# A minibinder against a Chitinophaga LytTR-type domain

The starting design is a 91-residue minibinder whose second strand pairs edge to edge with its target, an HTH LytTR-type domain-containing protein from Chitinophaga. All structures and binding outcomes here are computed, not measured.

Target: MKIFFEESEAVAASKIKELISAINPGVEVVKITLQDRIPVQRYLVRKGTRLFPVSVNDIAYFYVKDRFSCIRTIDGTEHIIGKSLDDIELEVDSTVFFRANRQFIVNYSSIRQVHACFNGKLKVWLSPGIAEDVIVSRLKAAEFRKWLGE

Starting design: GPKLKNYSVEMKYNGRYFEIRMQAENEEDLRKKIQQIIEVILFVLGSPEKKKEFQKKVEKVMKENGGRMTLEELKDIAHEHGFTFAVEEVQ

Predicted starting complex, target first:
């Protein structure tokens, strides 16, 4: 079983490189890895002139506010950080954090409930709460449910 | 002629991380090349149906925007289809 999947992965990786090279010779796929990266463990945040570390274990969710990326800690505190949510998603532990939409990356432990909407979207309630609706699109709903254990 | 810039692109799809190096003349050229890469990955690791669904959304947004699309707009569409990417210009 595992041997067949690994061979399939190698074939798929080779096919991707071949097709990309044929379409765009100047594009190089340097590396393809499975979920085997060491995730970031903390963020250094600033408040005025003060700097202090925030452990990812204390982070309930990341969100966008007024074009800034922000951390919400489990105690309700907000911190501004200098990384985009795209960058953050690429470096956090994906078994713990999920990119719910362009505005939110959520810790599974901060999800209070998930409500199925009639159009196939999911509405997520977080703790600490936030006024904005957290919506997972129809296209990502199945992935989100699987990530939550369905 | 046009000067090519070097880019490092990191992508994530379905638990897999892709490290990609490329050259592009400008942001539109970069966007087109990234779109092509996404389409290949969706076809191989997803399905022909997933590739088509992505292409239809891109075409719709481009039509609404007079035949153009920014990199940020591509990121939005890609994200809805399970793709995340970040781009850095490199030396």
């Amino acid at each position: 079983m595992k041997i067949f999947f690994e061979e399939s992965e190698a074939v798929a990786a080779s096919k991707i490189k071949e097709l990309i090279s044929a379409i765009n010779p100047g594009v190089e796929v340097v590396k393809i890895t499975l979920q085997d990266r060491i995730p970031v463990q903390r963020y250094l945040v600033r408040k005025g002139t003060r700097l202090f570390p925030v452990s990812v274990n204390d982070i309930a969710y990341f969100y966008v506010k007024d074009r800034f990326s922000c951390i919400r800690t489990i105690d309700g505190t907000e911190h501004i950080i200098g990384k985009s949510l795209d960058d953050i998603e690429l470096e956090v532990d994906s078994t713990v954090f999920f990119r719910a939409n362009r505005q939110f990356i959520v810790n599974y432990s901060s999800i209070r409930q998930v409500h199925a909407c009639f159009n196939g979207k999911l509405k997520v309630w977080l703790s600490p709460g936030i006024a904005e609706d957290v919506i997972v699109s129809r296209l990502k709903a199945a992935e989100f449910r699987k990530w939550l254990g369905e | 002629g046009p000067k090519l810039k070097n880019y490092s692109v990191e992508m994530k799809y379905n638990g897999r991380y892709f490290e990609i190096r490329m050259q592009a003349e400008n942001e539109e050229d970069l966007r087109k090349k990234i779109q092509q890469i996404i389409e290949v990955i969706l076809f191989v690791l997803g399905s022909p149906e997933k590739k088509k669904e992505f292409q239809k959304k891109v075409e719709k947004v481009m039509k609404e925007n007079g035949g153009r699309m920014t990199l940020e707009e591509l990121k939005d569409i890609a994200h809805e289809h399970g793709f995340t990417f970040a781009v850095e210009e490199v030396q």

The binder's first helix rests on a hydrophobic patch formed by target Ile16, Leu19 and Ile20, while its third helix makes salt bridges with target Asp86 and Arg102. Each mutant is made from, and compared with, the running best, initially this design.

## The strands and third helix

Gain, loss or no change from Glu10→Leu?

Prediction: A large gain. Glu10, on the binder's first strand, only grazes target Leu90, whereas leucine packs against it. Replacing an acid beside this nonpolar side chain plausibly helps, although binder Gln36 loses contacts elsewhere. This mutant becomes the running best.

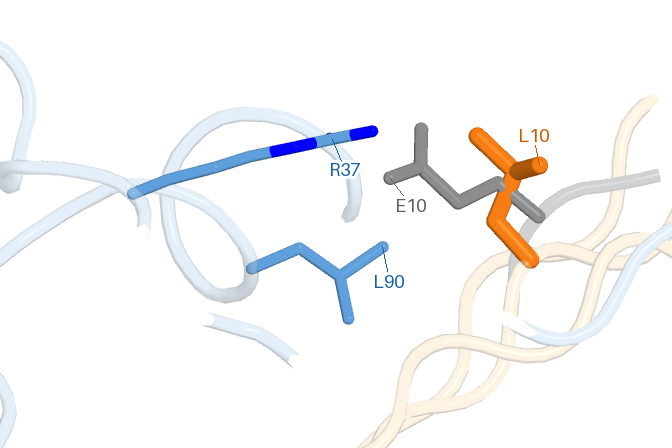
Glu10→Leu near target Arg37 and Leu90, with the old side chain gray, the new one orange and target residues blue. Throughout, dashed lines are the polar contacts of just the one model drawn; some don't hold up in repeat predictions, and the text doesn't count them.

If we make Leu10→Phe/Gly15→Glu/Arg16→His/Phe85→Leu, do we lose affinity?

Prediction: Yes, affinity falls. Phe10 gives up the packing on target Leu90, loop residue 15 loses its backbone hydrogen bond to target Gln35, and His16 lacks arginine's salt bridge to target Glu9. Position 85 remains marginal. No single substitution can be blamed.

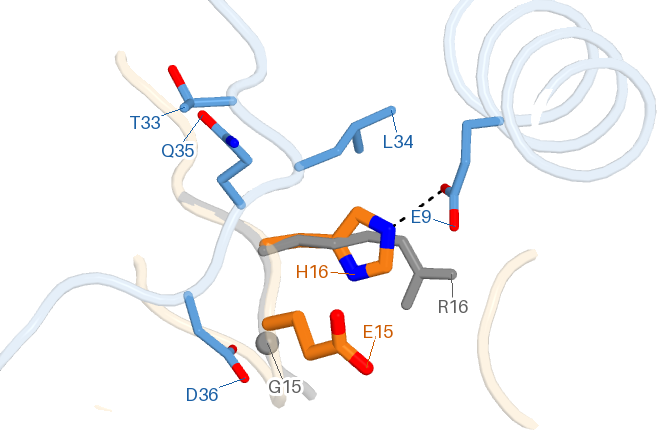
Arg16→His and Gly15→Glu with target Glu9, Thr33, Leu34, Gln35 and Asp36.

Is Glu73→Arg/Lys75→Pro worth synthesizing for tighter binding?

Prediction: No, it probably binds worse. In the third helix, Arg73 lacks glutamate's packing on target Leu139, and Pro75 cannot make lysine's salt bridge to target Asp86. Proline may also distort the helix.

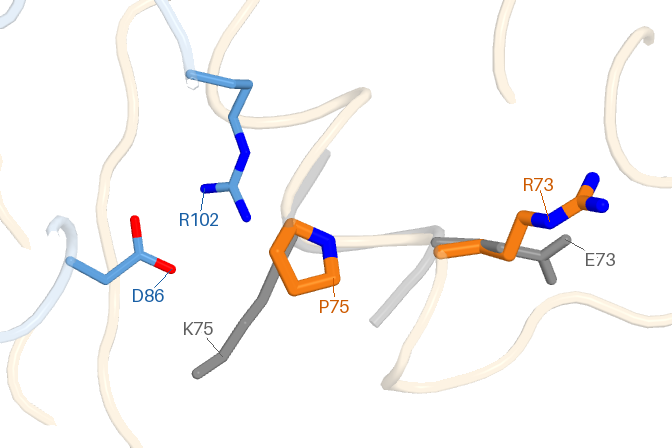
Lys75→Pro and Glu73→Arg with target Asp86 and Arg102, the old binder laid onto the new pose.

Leu10→Arg/Glu19→Leu: keep or toss?

Prediction: Keep; binding improves. Arg10 trades packing on target Leu90 for a salt bridge with target Asp87. On the second strand, Leu19 keeps the backbone hydrogen bonds but packs on target Val30 instead of Lys31. Either the charge pair or the nonpolar contact could be responsible, and both substitutions enter the running best.

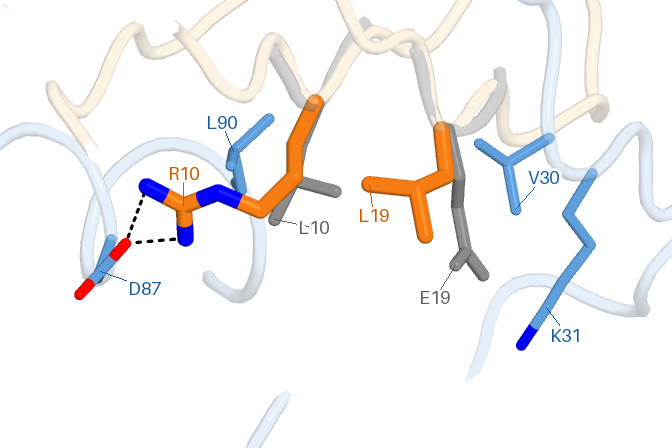
Glu19→Leu and Leu10→Arg with target Val30, Lys31, Asp87 and Leu90.

## The helical faces

What does Lys33→Arg/Val40→Ala do to affinity?

Prediction: It reduces it. Val40, in the first helix, packs on target Ile16, Leu19 and Ile20, but alanine just brushes the last two, probably leaving the patch underfilled. Arg33 also loses lysine's packing on target Asn24, so the cost may be shared.

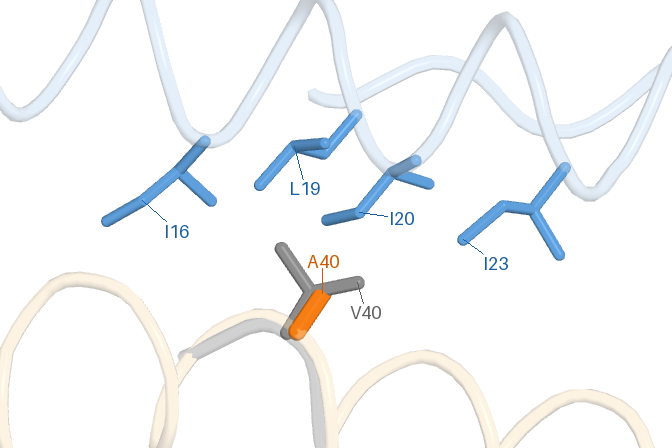
Val40→Ala with target Ile16, Leu19, Ile20 and Ile23.

Gain, loss or no change from Ile41→Glu/Glu73→Lys/Lys75→Arg/Phe85→Gln?

Prediction: A large loss. The mutant cannot be placed reliably on the target, so its contacts are unknown. Previously, Ile41 packs on target Ile16, Glu73 on target Leu139, and Lys75 pairs with target Asp86, while Phe85 contributes little contact. A charge against the hydrophobic patch is one plausible culprit.

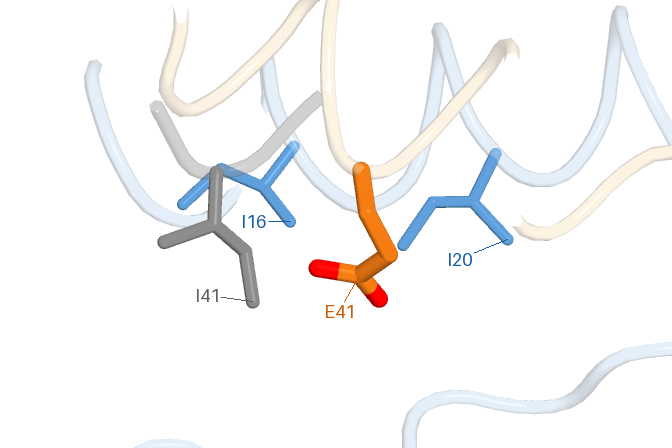
Ile41→Glu with target Ile16 and Ile20, the mutant laid onto the earlier design's pose.

## The strand-pairing edge and positions 75 and 76

If we make Gly15→Glu/Asp76→Val, what happens to affinity?

Prediction: It falls. Glu15 loses glycine's backbone hydrogen bond to target Gln35 and sits near the like charge of target Asp36. Val76 still packs on target Leu139 and Lys140, but lacks aspartate's hydrogen bond to Ser137 and salt bridge to Lys140. Either change could hurt.

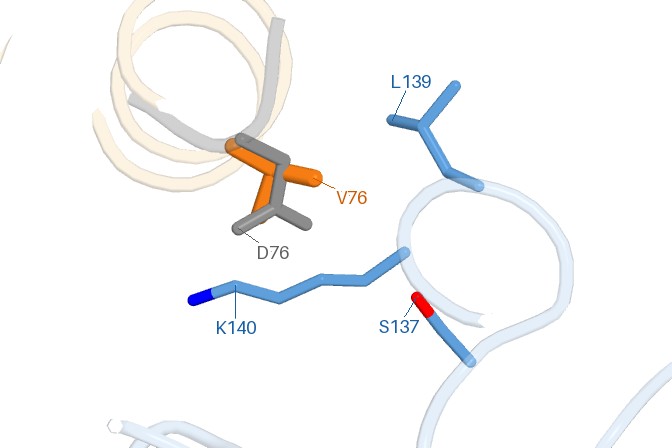
Asp76→Val with target Ser137, Leu139 and Lys140.

Is Lys75→Ala/Asp76→Glu worth synthesizing for tighter binding?

Prediction: No, it probably binds far worse. Ala75 drops the salt bridge to target Asp86. Glu76, though still acidic, keeps only the hydrogen bond to target Ser137, losing target Leu139 and Lys140. Removing neighboring salt bridges together may explain the steep drop.

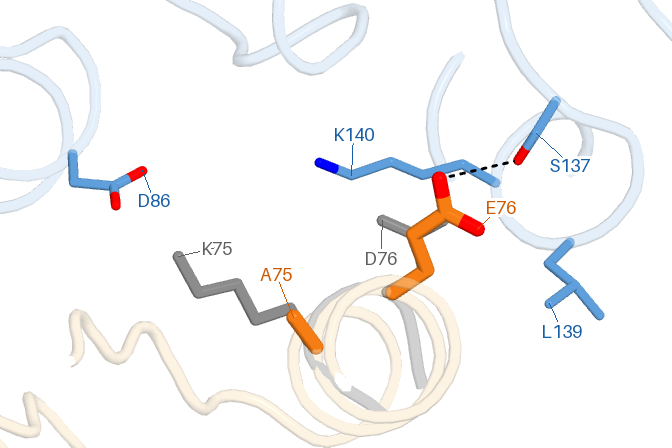
Asp76→Glu and Lys75→Ala with target Asp86, Ser137, Leu139 and Lys140.

Arg16→Asp: keep or toss?

Prediction: Toss; binding worsens. This second-strand residue still packs on target Leu34, but the charge reversal removes its salt bridge with target Glu9. That loss likely matters in this pose, though nearby contacts also rearrange.

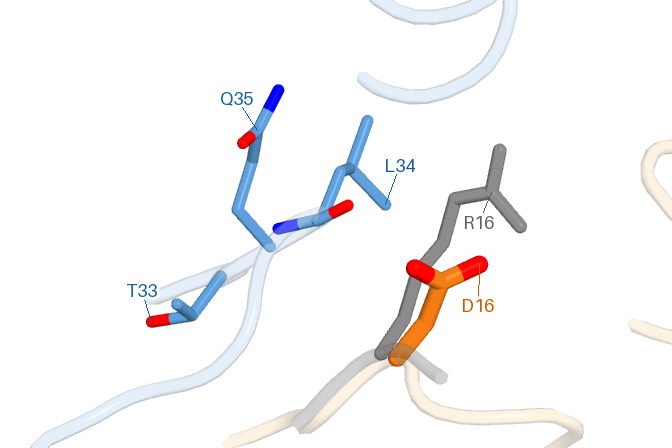
Arg16→Asp with target Thr33, Leu34 and Gln35, the old binder laid onto the new pose.

What does Asp76→Gln do to affinity?

Prediction: It reduces it. Neutral glutamine retains target Ser137 and Leu139 but loses Lys140. Valine and glutamate also lacked that salt bridge, suggesting that both aspartate's charge and its short reach matter.

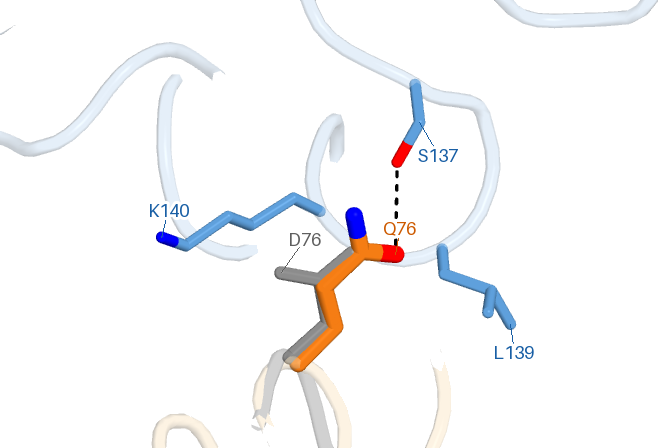
Asp76→Gln with target Ser137, Leu139 and Lys140.

## The second strand and the interface rim

Gain, loss or no change from Arg16→Asp/Phe18→Tyr/Phe43→Leu/Glu80→Asp?

Prediction: A gain. The binder shifts, and position 16 swaps its salt bridge with target Glu9 for one with target Lys31. Tyr18 packs on that lysine, where phenylalanine lay against target Ile32. Position 43 loses a faint contact with target Leu19, and Asp80 packs on target Leu139, where glutamate merely skimmed target Glu143.

Arg16→Asp alone was unfavorable, so its value probably depends on the shifted pose, and no substitution earns sole credit. This mutant becomes the running best.

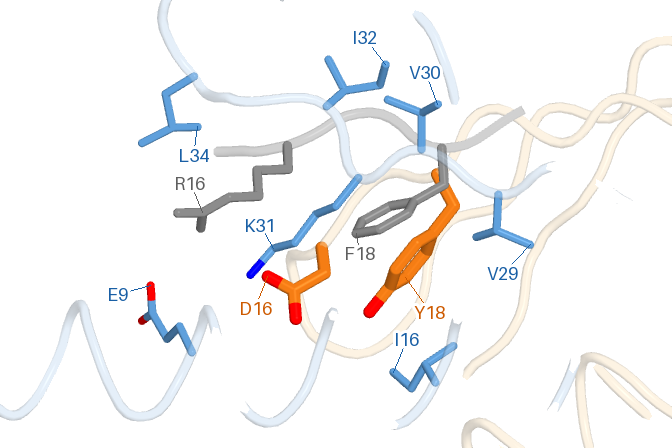
Phe18→Tyr and Arg16→Asp with target Glu9, Ile16, Val29, Val30, Lys31, Ile32 and Leu34.

If we make Asp80→Tyr, do we lose affinity?

Prediction: Yes, a great deal. This third-helix position loses its packing on target Leu139, and tyrosine scarcely reaches target Glu143. The binder moves again, breaking the salt bridges from Asp16 to target Lys31 and from Lys12 to target Glu89. The bulky ring may be incompatible with the previous pose.

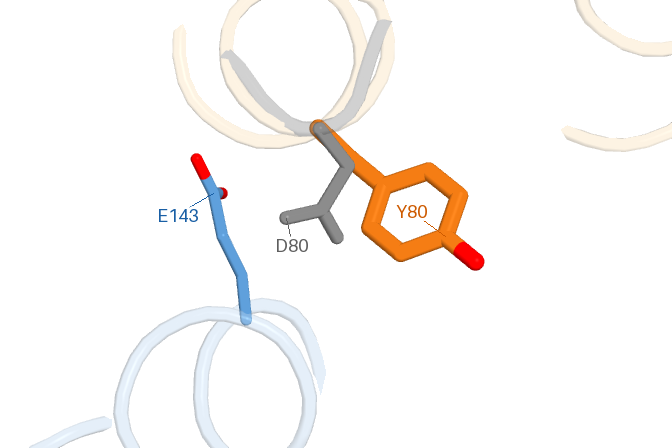
Asp80→Tyr with target Glu143, the old binder laid onto the new pose.

Is Phe85→His worth synthesizing for tighter binding?

Prediction: Probably not; binding looks about the same. On the third strand, either ring only skims target Asp86 and Leu90, which may explain the tolerance. Some third-helix contacts disappear without evident cost. The running best keeps phenylalanine.

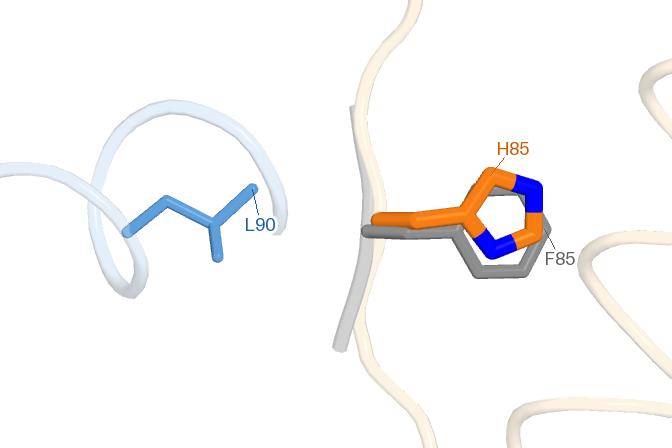
Phe85→His with target Leu90.

Lys12→Tyr/Gly82→Ile: keep or toss?

Prediction: Toss; binding worsens. First-strand position 12 exchanges packing and a salt bridge with target Glu89 for a hydrogen bond to target Glu143. Ile82 packs on target Lys140, where the loop glycine had no lasting contact. These new contacts apparently fail to offset the lost charge pair or the loss of glycine's flexibility.

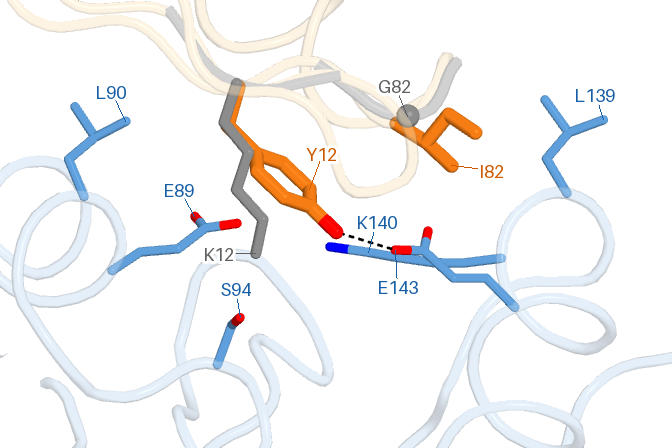
Lys12→Tyr and Gly82→Ile with target Glu89, Leu90, Ser94, Leu139, Lys140 and Glu143.

What does Leu19→Met do to affinity?

Prediction: It leaves it about the same. Methionine loses leucine's packing on target Ile32 but keeps the backbone hydrogen bond to target Val30, suggesting that strand pairing matters more than the exact nonpolar side chain. Leucine stays.

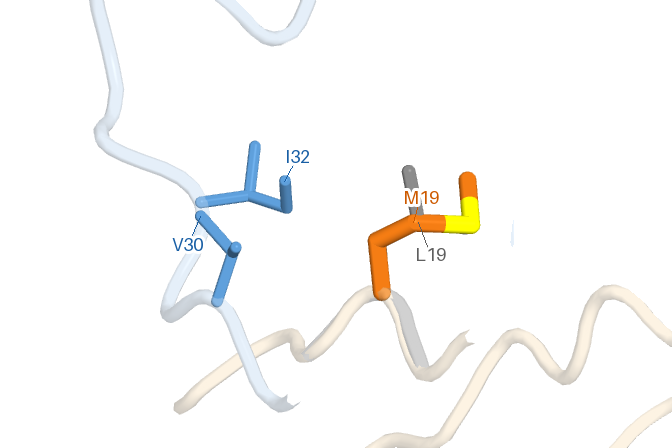
Leu19→Met with target Val30 and Ile32.

## The whole interface

The best design overall carries Glu10→Arg/Arg16→Asp/Phe18→Tyr/Glu19→Leu/Phe43→Leu/Glu80→Asp. It has a confidently modelled interface and is predicted to bind far better than the start.

Final design: GPKLKNYSVRMKYNGDYYLIRMQAENEEDLRKKIQQIIEVILLVLGSPEKKKEFQKKVEKVMKENGGRMTLEELKDIAHDHGFTFAVEEVQ

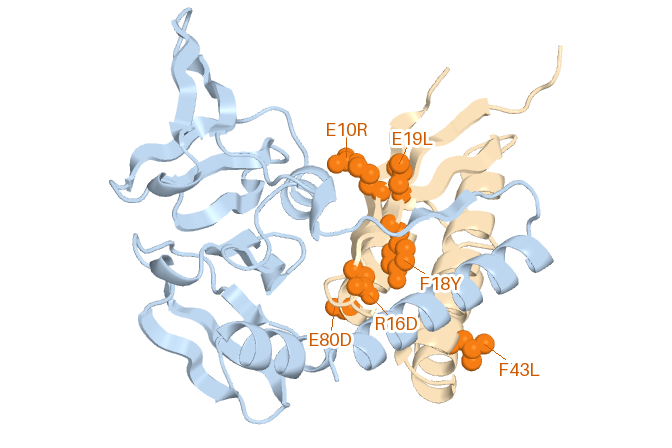
The final complex, with the target pale blue, the binder pale orange and side chains that differ from the start as orange spheres.

The predictions favor a binder whose residues 17 to 21 pair through their backbone with target Glu28, Val30 and Ile32, with leucine or methionine at 19. Nonpolar binder residues at 37, 40, 41, 44 and 45 cover the target's helical patch around Ile16 and Ile20.

Around this core, they favor complementary charges. Binder Arg10, Lys12 and Lys75 meet target Asp87, Glu89 and Asp86, respectively. Binder Glu72 and Asp76 both meet target Arg102 in the final pose, and binder Asp16 suits target Lys31 only after the shift. A short aspartate fits at binder position 80, while 85 accepts phenylalanine or histidine.

The clearest changes to avoid are tyrosine at binder position 80 and glutamine at 76. With less certainty, because they were tested only in combinations, the predictions also disfavor shrinking binder Val40, charging Ile41, putting glutamate at 15, and replacing Lys12 or Lys75.